A valine on an exposed strand lies at the heart of this site on 6,7-dimethyl-8-ribityllumazine synthase from Cupriavidus pinatubonensis. It offers a binder both backbone hydrogen bonds and a hydrophobic side chain, beside a helix dotted with glutamates.

Target sequence: MDHGFYPSNLDGEGLRIGIVQARFNEPVCAELLEACVAELEKLGVEGEDTLVVTVPGALEVPLALQKMAESGQFDALVALGAVVRGETYHFELVSNESGAGITRVGLDFNMPVANGILTVDTDEQAHARTREKGRDCARAAVEMANLVVALDSLRDQEDEEDEDDDE

Starting nanobody (VHH): EVQLVESGGGLVQPGGSLRLSCAASGFTFSDYPMSWVRQAPGKGLEWIGVILQAGITYYNPSLKSLVTISRDNSKNTLYLQMNSLRAEDTATYYCARDLIVFLGGGIEGMDIWGQGTTVTVSS

Here is the predicted structure of the unmutated complex.
């Protein structure tokens, strides 16, 4: 018996993507952004459909994402940043609160949000992961945007009663 | 004090080339996307292009073949190279710090502007 299977869809054509980039640890964040926008272009997302907003640091990312989600102008969002462990409690606070905030925005607004905030022990670890993380976030944003649309069509099928019904 | 100061404008003959500079001070230049915008006499603002922090650029399609944007983060300086200049390229050229970057173009996200430098293309 054939069963339902929804393959991943990496076609970015027509998708509107919003990116919030933290400025803290600028060299890492610049590399993350470069990798992310390059991959979005490869997936077919047009520059005119991409918006980039910068914020001071990872703790400021969730509010910017929330404002973007509220606008209704985007199909998916991406968060980019780097949090590097220090000797203080601030590393865990920043990492946990930014991650929780990003997740809450996605769920509260039914908005795919790819979390590309690196949480690492050293700057060297951060730089080693920028290309892969930026690329993976772009791919996740596009795949999830397409998945949400597909899942929404299941609900629309249940509610479709008034379209061109000749019966 | 946050400042952007353009320089390098002046008189140039048609077909000539010119390189504009924009010196930034009072903020961490390398943290921000930077943009160029121009305004011809009696006309509205025209977005030229943006350069992201690591150097990737996006241009107004109508100007893409005429201009090159670059930056030197170690010198806090943004550049605009213009080639094959025409009379219609006569304008005041502004650099701007860009907080809300429309990769397809737009000026609404630019919060700090320079005073502008005037380029006149005339024989």

All structures and binding effects described here are computed, and none is measured. Numbering is sequential along each chain and follows no antibody scheme.

That valine is target V52. The binder's CDR3 runs along its strand, with L99, V101, L103 and G104 making backbone hydrogen bonds to target T54, V52, T50 and G47, respectively. CDR1 lies near target R23 and E26, while CDR2 reaches target Q21, L33 and E41.

## Design 1: S30H

The binder is modified through S30H, and its predicted affinity holds about steady. In this CDR1 position, serine and histidine alike only graze target E26. Neighbouring contacts rearrange without evident benefit, so the starting sequence remains the best design so far.

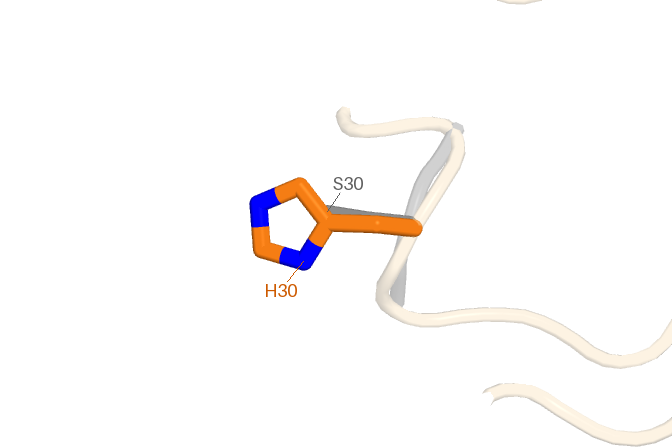
S30H, with the old binder laid onto the new pose, shows the old side chain gray and the new orange; target residues, blue in close-ups, are too distant to appear. These views use one predicted model apiece and draw its polar contacts as dashes; the text counts only contacts that most of the models share.

## Design 2: L99F

Following L99F, the complex is predicted to be less stable. Binder L99 pairs its backbone with target T54, but the phenylalanine cannot be placed reliably, so the contacts offer no firm explanation. Leucine stays.

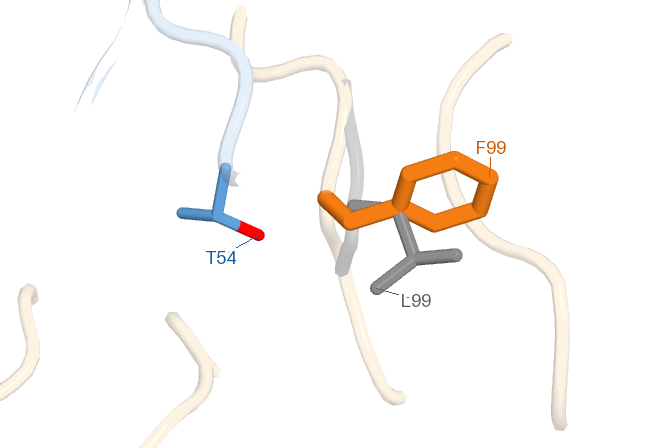
L99F is shown with target T54.

## Design 3: P33F

From what the model says, P33F likely enhances binding greatly. The CDR1 proline touches only target T54, whereas phenylalanine also reaches target L33 and V52. The large ring probably covers hydrophobic surface between helix and strand that proline cannot reach. Binder L103 also gains a backbone hydrogen bond to target G47. This becomes the best design so far.

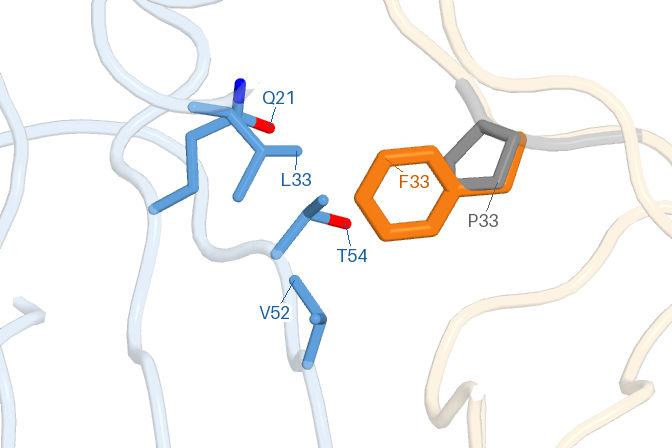
P33F is shown among target Q21, L33, V52 and T54.

## Design 4: S30K

S30K probably makes a worse binder, by prediction. Lysine turns serine's glancing contact with target E26 into a salt bridge, but hydrogen bonds from binder Y32 to target R23 and binder Y58 to target E41 disappear. Surface salt bridges compete with water, and this one may not repay those losses. The mutation is dropped.

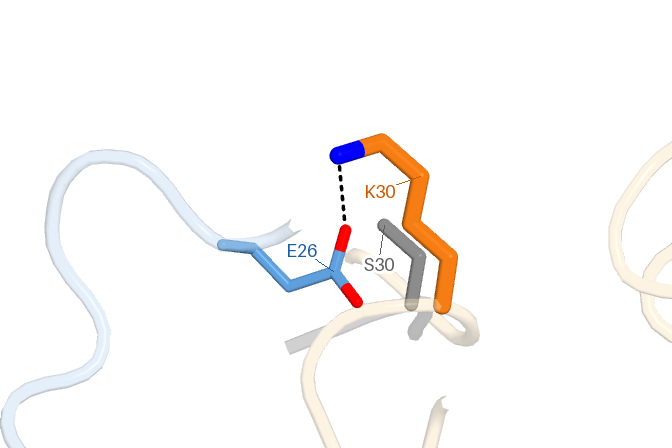
S30K is shown beside target E26.

## Design 5: L52S

Following L52S, the target is expected to be bound less well than by the best design so far. The CDR2 leucine rests against target L33, while the small, polar serine finds no lasting partner. Uncovering that hydrophobic spot is a plausible cost, and the backbone bond from binder L99 to target T54 also goes. Leucine is retained.

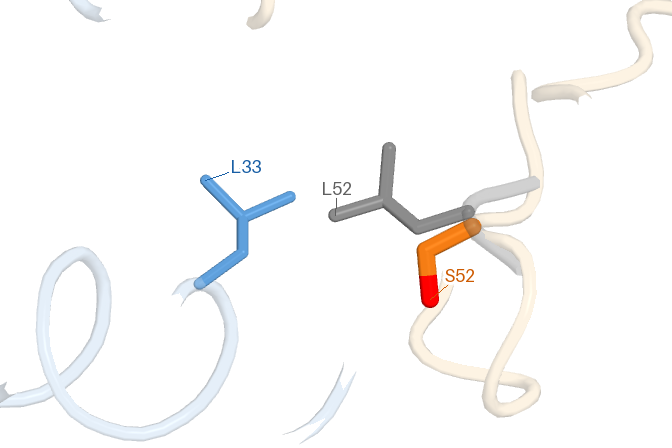
L52S is shown with target L33.

## Design 6: L99T+I107L

The binder is altered through L99T+I107L, and its computed affinity falls. Threonine keeps the backbone bond to target T54, and binder position 107, also in CDR3, has no consistent target contact either way. Binder Y32 and Y58 lose their hydrogen bonds, but neither mutation can be singled out. Both are discarded.

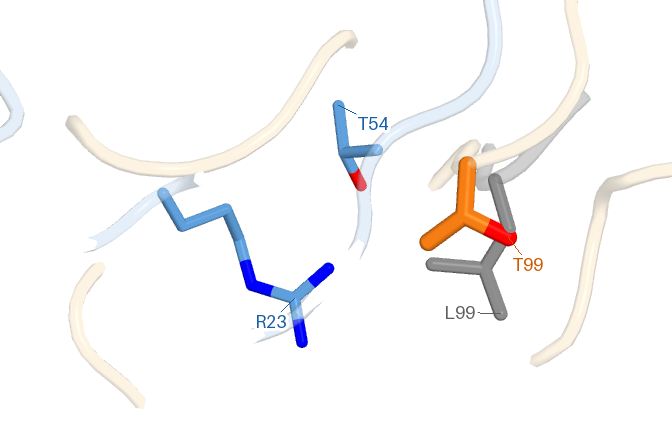
L99T is shown with target R23 and T54.

## Design 7: G104N

With G104N, the modelled complex is less stable. Asparagine touches target E48, but binder positions 103 and 104 both lose their backbone bonds to target G47. Glycine allows backbone angles that other residues resist, which may let CDR3 settle closely here. It stays.

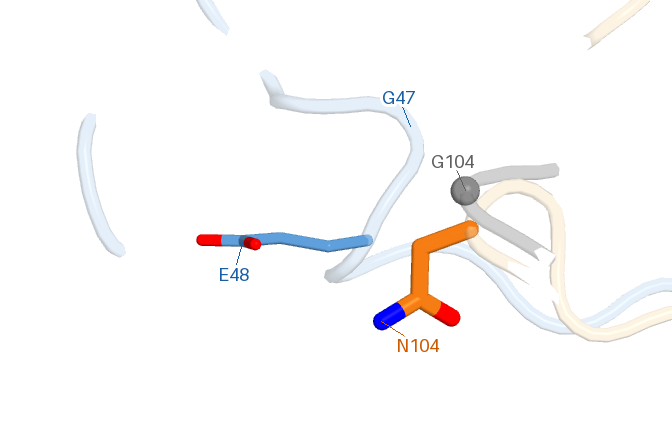
G104N is shown near target G47 and E48.

## Design 8: L52F+L103I

According to the model, L52F+L103I likely diminishes binding. Binder F52 still meets target L33. Binder I103 keeps most of leucine's contacts but loses target V37 and the backbone bond to target G47. Isoleucine branches closer to the backbone and may fit this spot poorly, though the phenylalanine could also be responsible. Neither is kept.

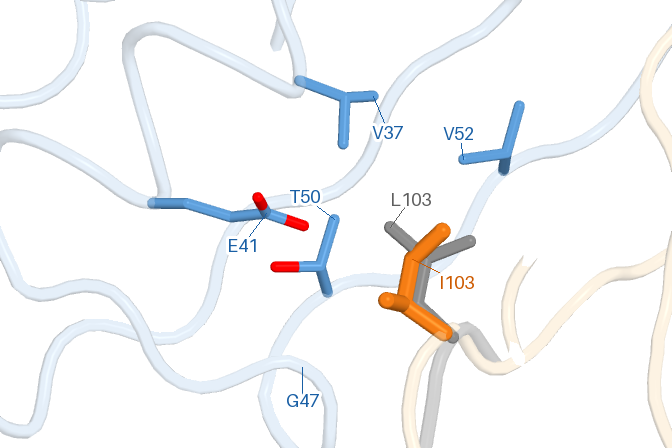
L103I is shown among target V37, E41, G47, T50 and V52.

## Design 9: V101M

The prediction for V101M is probably a weaker binder. Methionine preserves the backbone bond to target V52 and adds packing against it, yet binder Y32 and Y58 lose their hydrogen bonds. Valine favors an extended strand, which may matter more here than added contact. Valine remains.

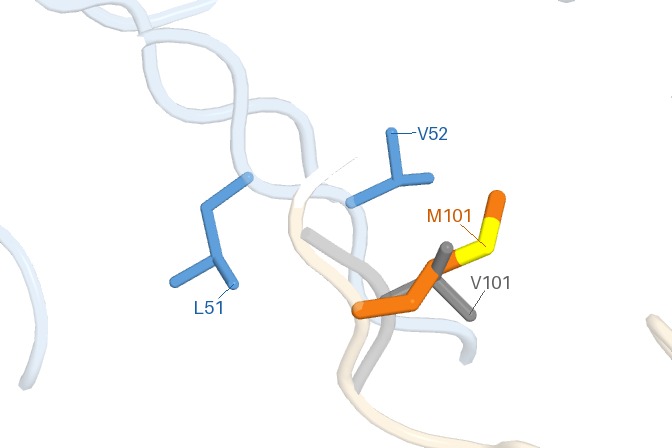
V101M is shown beside target L51 and V52.

## Design 10: I100M+F102R

After I100M+F102R, the target is predicted to be bound better than by the best design so far. Methionine lies against target L51 and V53, just as isoleucine does. Arginine retains phenylalanine's contact with target L51, and adds both packing against target E48 and a hydrogen bond to its backbone. A long stem with a polar tip seems to suit this border between hydrophobic and acidic surface. This design cannot separate the two contributions, and both mutations are carried forward.

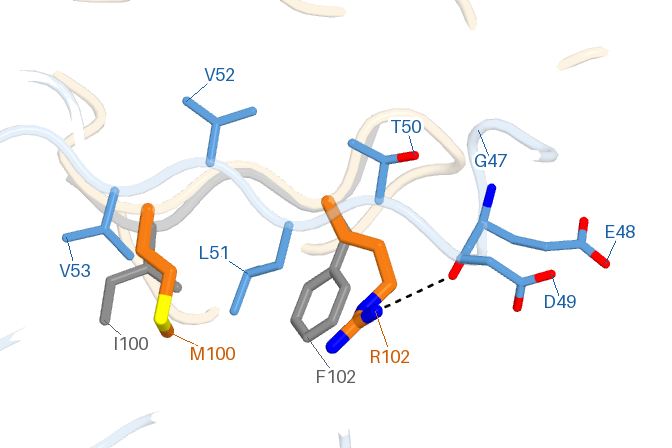
I100M+F102R is shown along target residues G47 to V53.

## Design 11: D31R+L52V

The change comes through D31R+L52V, and predicted affinity falls. In CDR1, arginine replaces a like-charge encounter with target E26 by a salt bridge. In CDR2, the shorter valine scarcely reaches target L33. That loss echoes L52S and may outweigh the improved charge pairing, although the arginine is not tested alone. The pair is dropped.

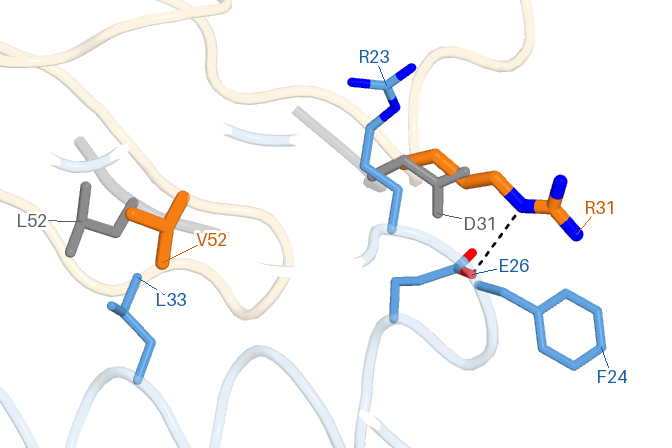
D31R+L52V is shown with target R23, F24, E26 and L33.

## Design 12: A54G+L99Y

Following A54G+L99Y, the complex is computed to be about equally stable. The CDR2 alanine only brushes the helix, whereas glycine hydrogen-bonds through its backbone to target E34. Tyrosine keeps the backbone bond to target T54 but loses leucine's packing there. Gain and loss may cancel, and the best design so far is unchanged.

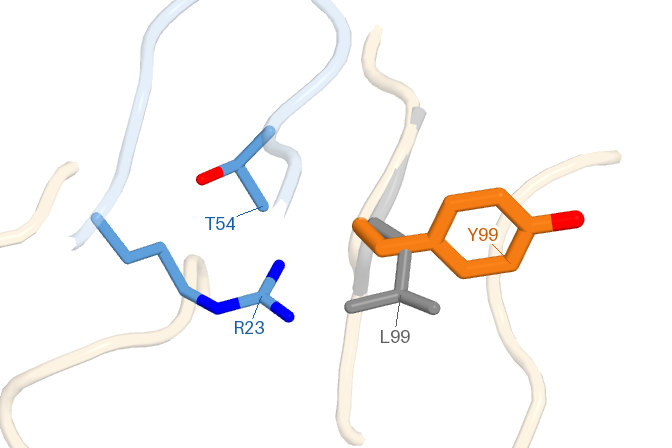
L99Y is shown near target R23 and T54.

## Design 13: M100I

The model suggests that M100I likely weakens binding. This reversal leaves binder R102 in place, so it shows that methionine contributes in its own right. Both side chains touch target L51 and V53, and the contacts do not explain the preference. The more flexible methionine may simply fit better, and it stays.

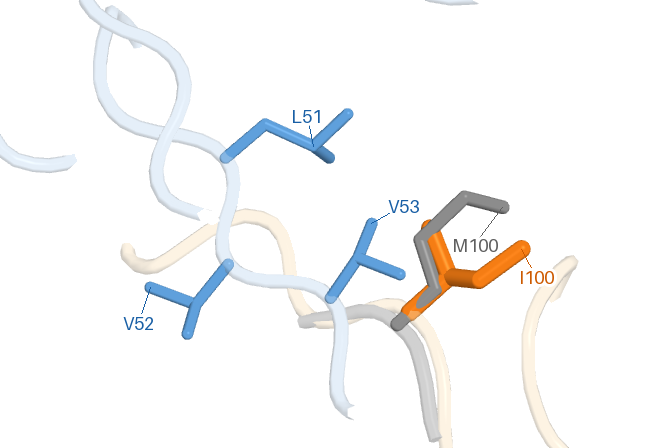
M100I is shown against target L51, V52 and V53.

## Design 14: L99F+G104N

L99F+G104N is modelled as probably a poorer binder. Phenylalanine holds the backbone bond to target T54 without leucine's packing. Asparagine touches target G47 and E48 but again gives up glycine's backbone bond. Each mutation is also unfavorable alone in an earlier background, and neither is adopted.

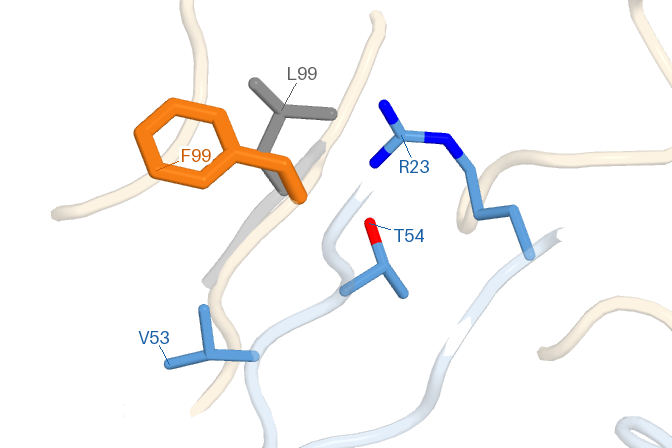
L99F is shown with target R23, V53 and T54.

## Design 15: Q53F+M100I

With Q53F+M100I, the target is expected to be held more weakly than by the best design so far. In CDR2, phenylalanine trades glutamine's hydrogen bond to target Q21 for contact with target R23, E26 and T54. Isoleucine still meets target L51 and V53. Because M100I alone is unfavorable, the effect of Q53F remains uncertain. Both are set aside.

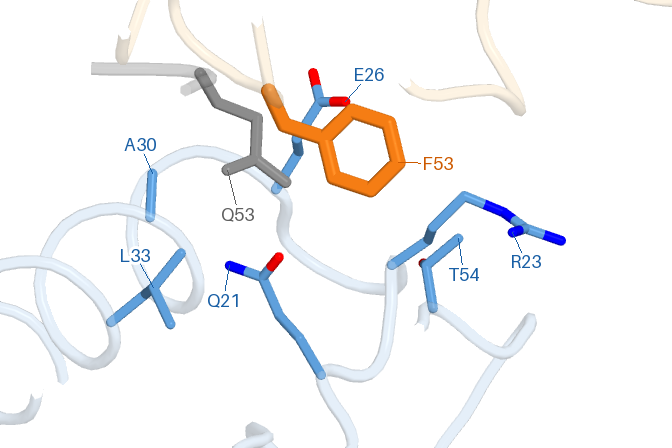
Q53F is shown among target Q21, R23, E26, A30, L33 and T54.

## Design 16: I56A

The binder is modified through I56A, and its predicted affinity rises slightly. The CDR2 isoleucine only skims target E34 and V37. Alanine sits against target E34, and the backbones of binder G55 and A56 both form hydrogen bonds to that glutamate. Removing bulk probably lets the loop approach the helix. This becomes the best design so far.

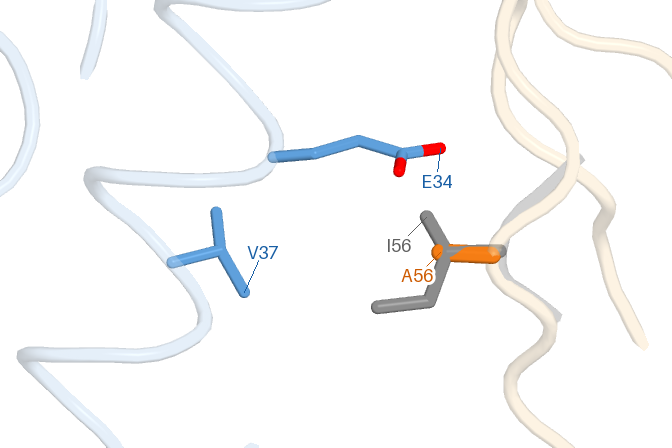
I56A is shown beside target E34 and V37.

## Design 17: R102F

Following R102F, the complex is predicted to lose stability. Phenylalanine still covers target L51, but arginine's packing and hydrogen bond at target E48 vanish, as does the bond from binder Y58 to target E41. This reversal suggests that arginine's polar reach makes its own contribution, and arginine is kept.

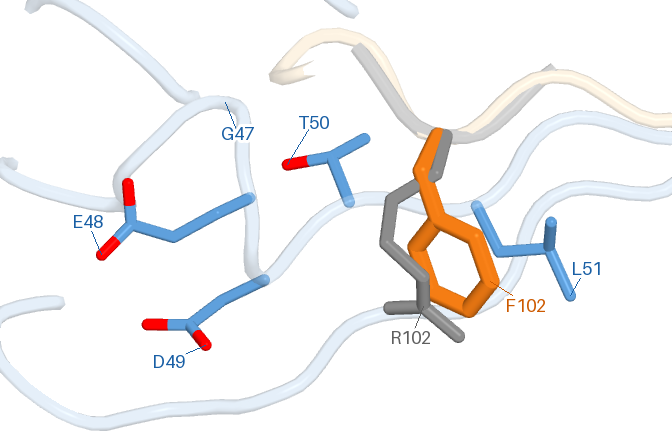
R102F is shown along target residues G47 to L51.

## The resulting binder

The best design overall is design 16, carrying P33F+I56A+I100M+F102R. It is predicted to bind far better than the starting nanobody, and its interface is modelled with confidence.

Final sequence: EVQLVESGGGLVQPGGSLRLSCAASGFTFSDYFMSWVRQAPGKGLEWIGVILQAGATYYNPSLKSLVTISRDNSKNTLYLQMNSLRAEDTATYYCARDLMVRLGGGIEGMDIWGQGTTVTVSS

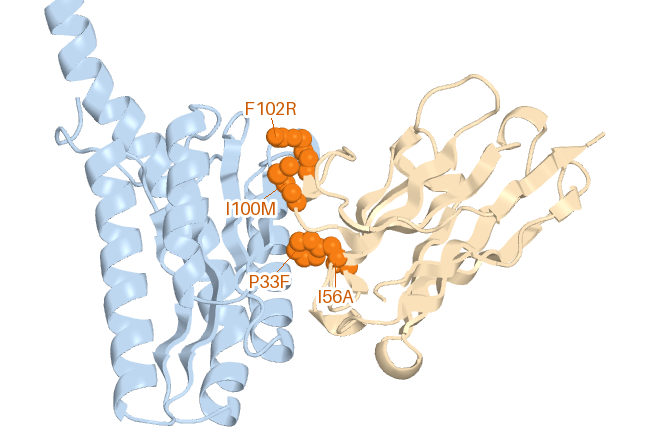
The whole final complex shows the target in pale blue and the binder in pale orange, with side chains that differ from the start as orange spheres.

## What this target wants

The predictions favor a CDR3 whose backbone pairs with the target from G47 to T54, through binder positions 99, 101, 103 and 104. Along this stretch they prefer the binder's flexible, hydrophobic M100, strand-forming V101, long, polar-tipped R102 and small G104. No design that replaces binder L99 or L103 comes out ahead.

Toward the helix, the largest predicted gain comes from an aromatic ring at binder position 33, spanning target L33, V52 and T54. The predictions also favor leucine at binder position 52 to cover target L33, and a small residue at binder position 56 so that the backbone can reach target E34.

They argue against shortening binder L52, trading backbone hydrogen bonds for side-chain contact at binder G104, and counting on a salt bridge to target E26, since both designs that form one are predicted to bind less well.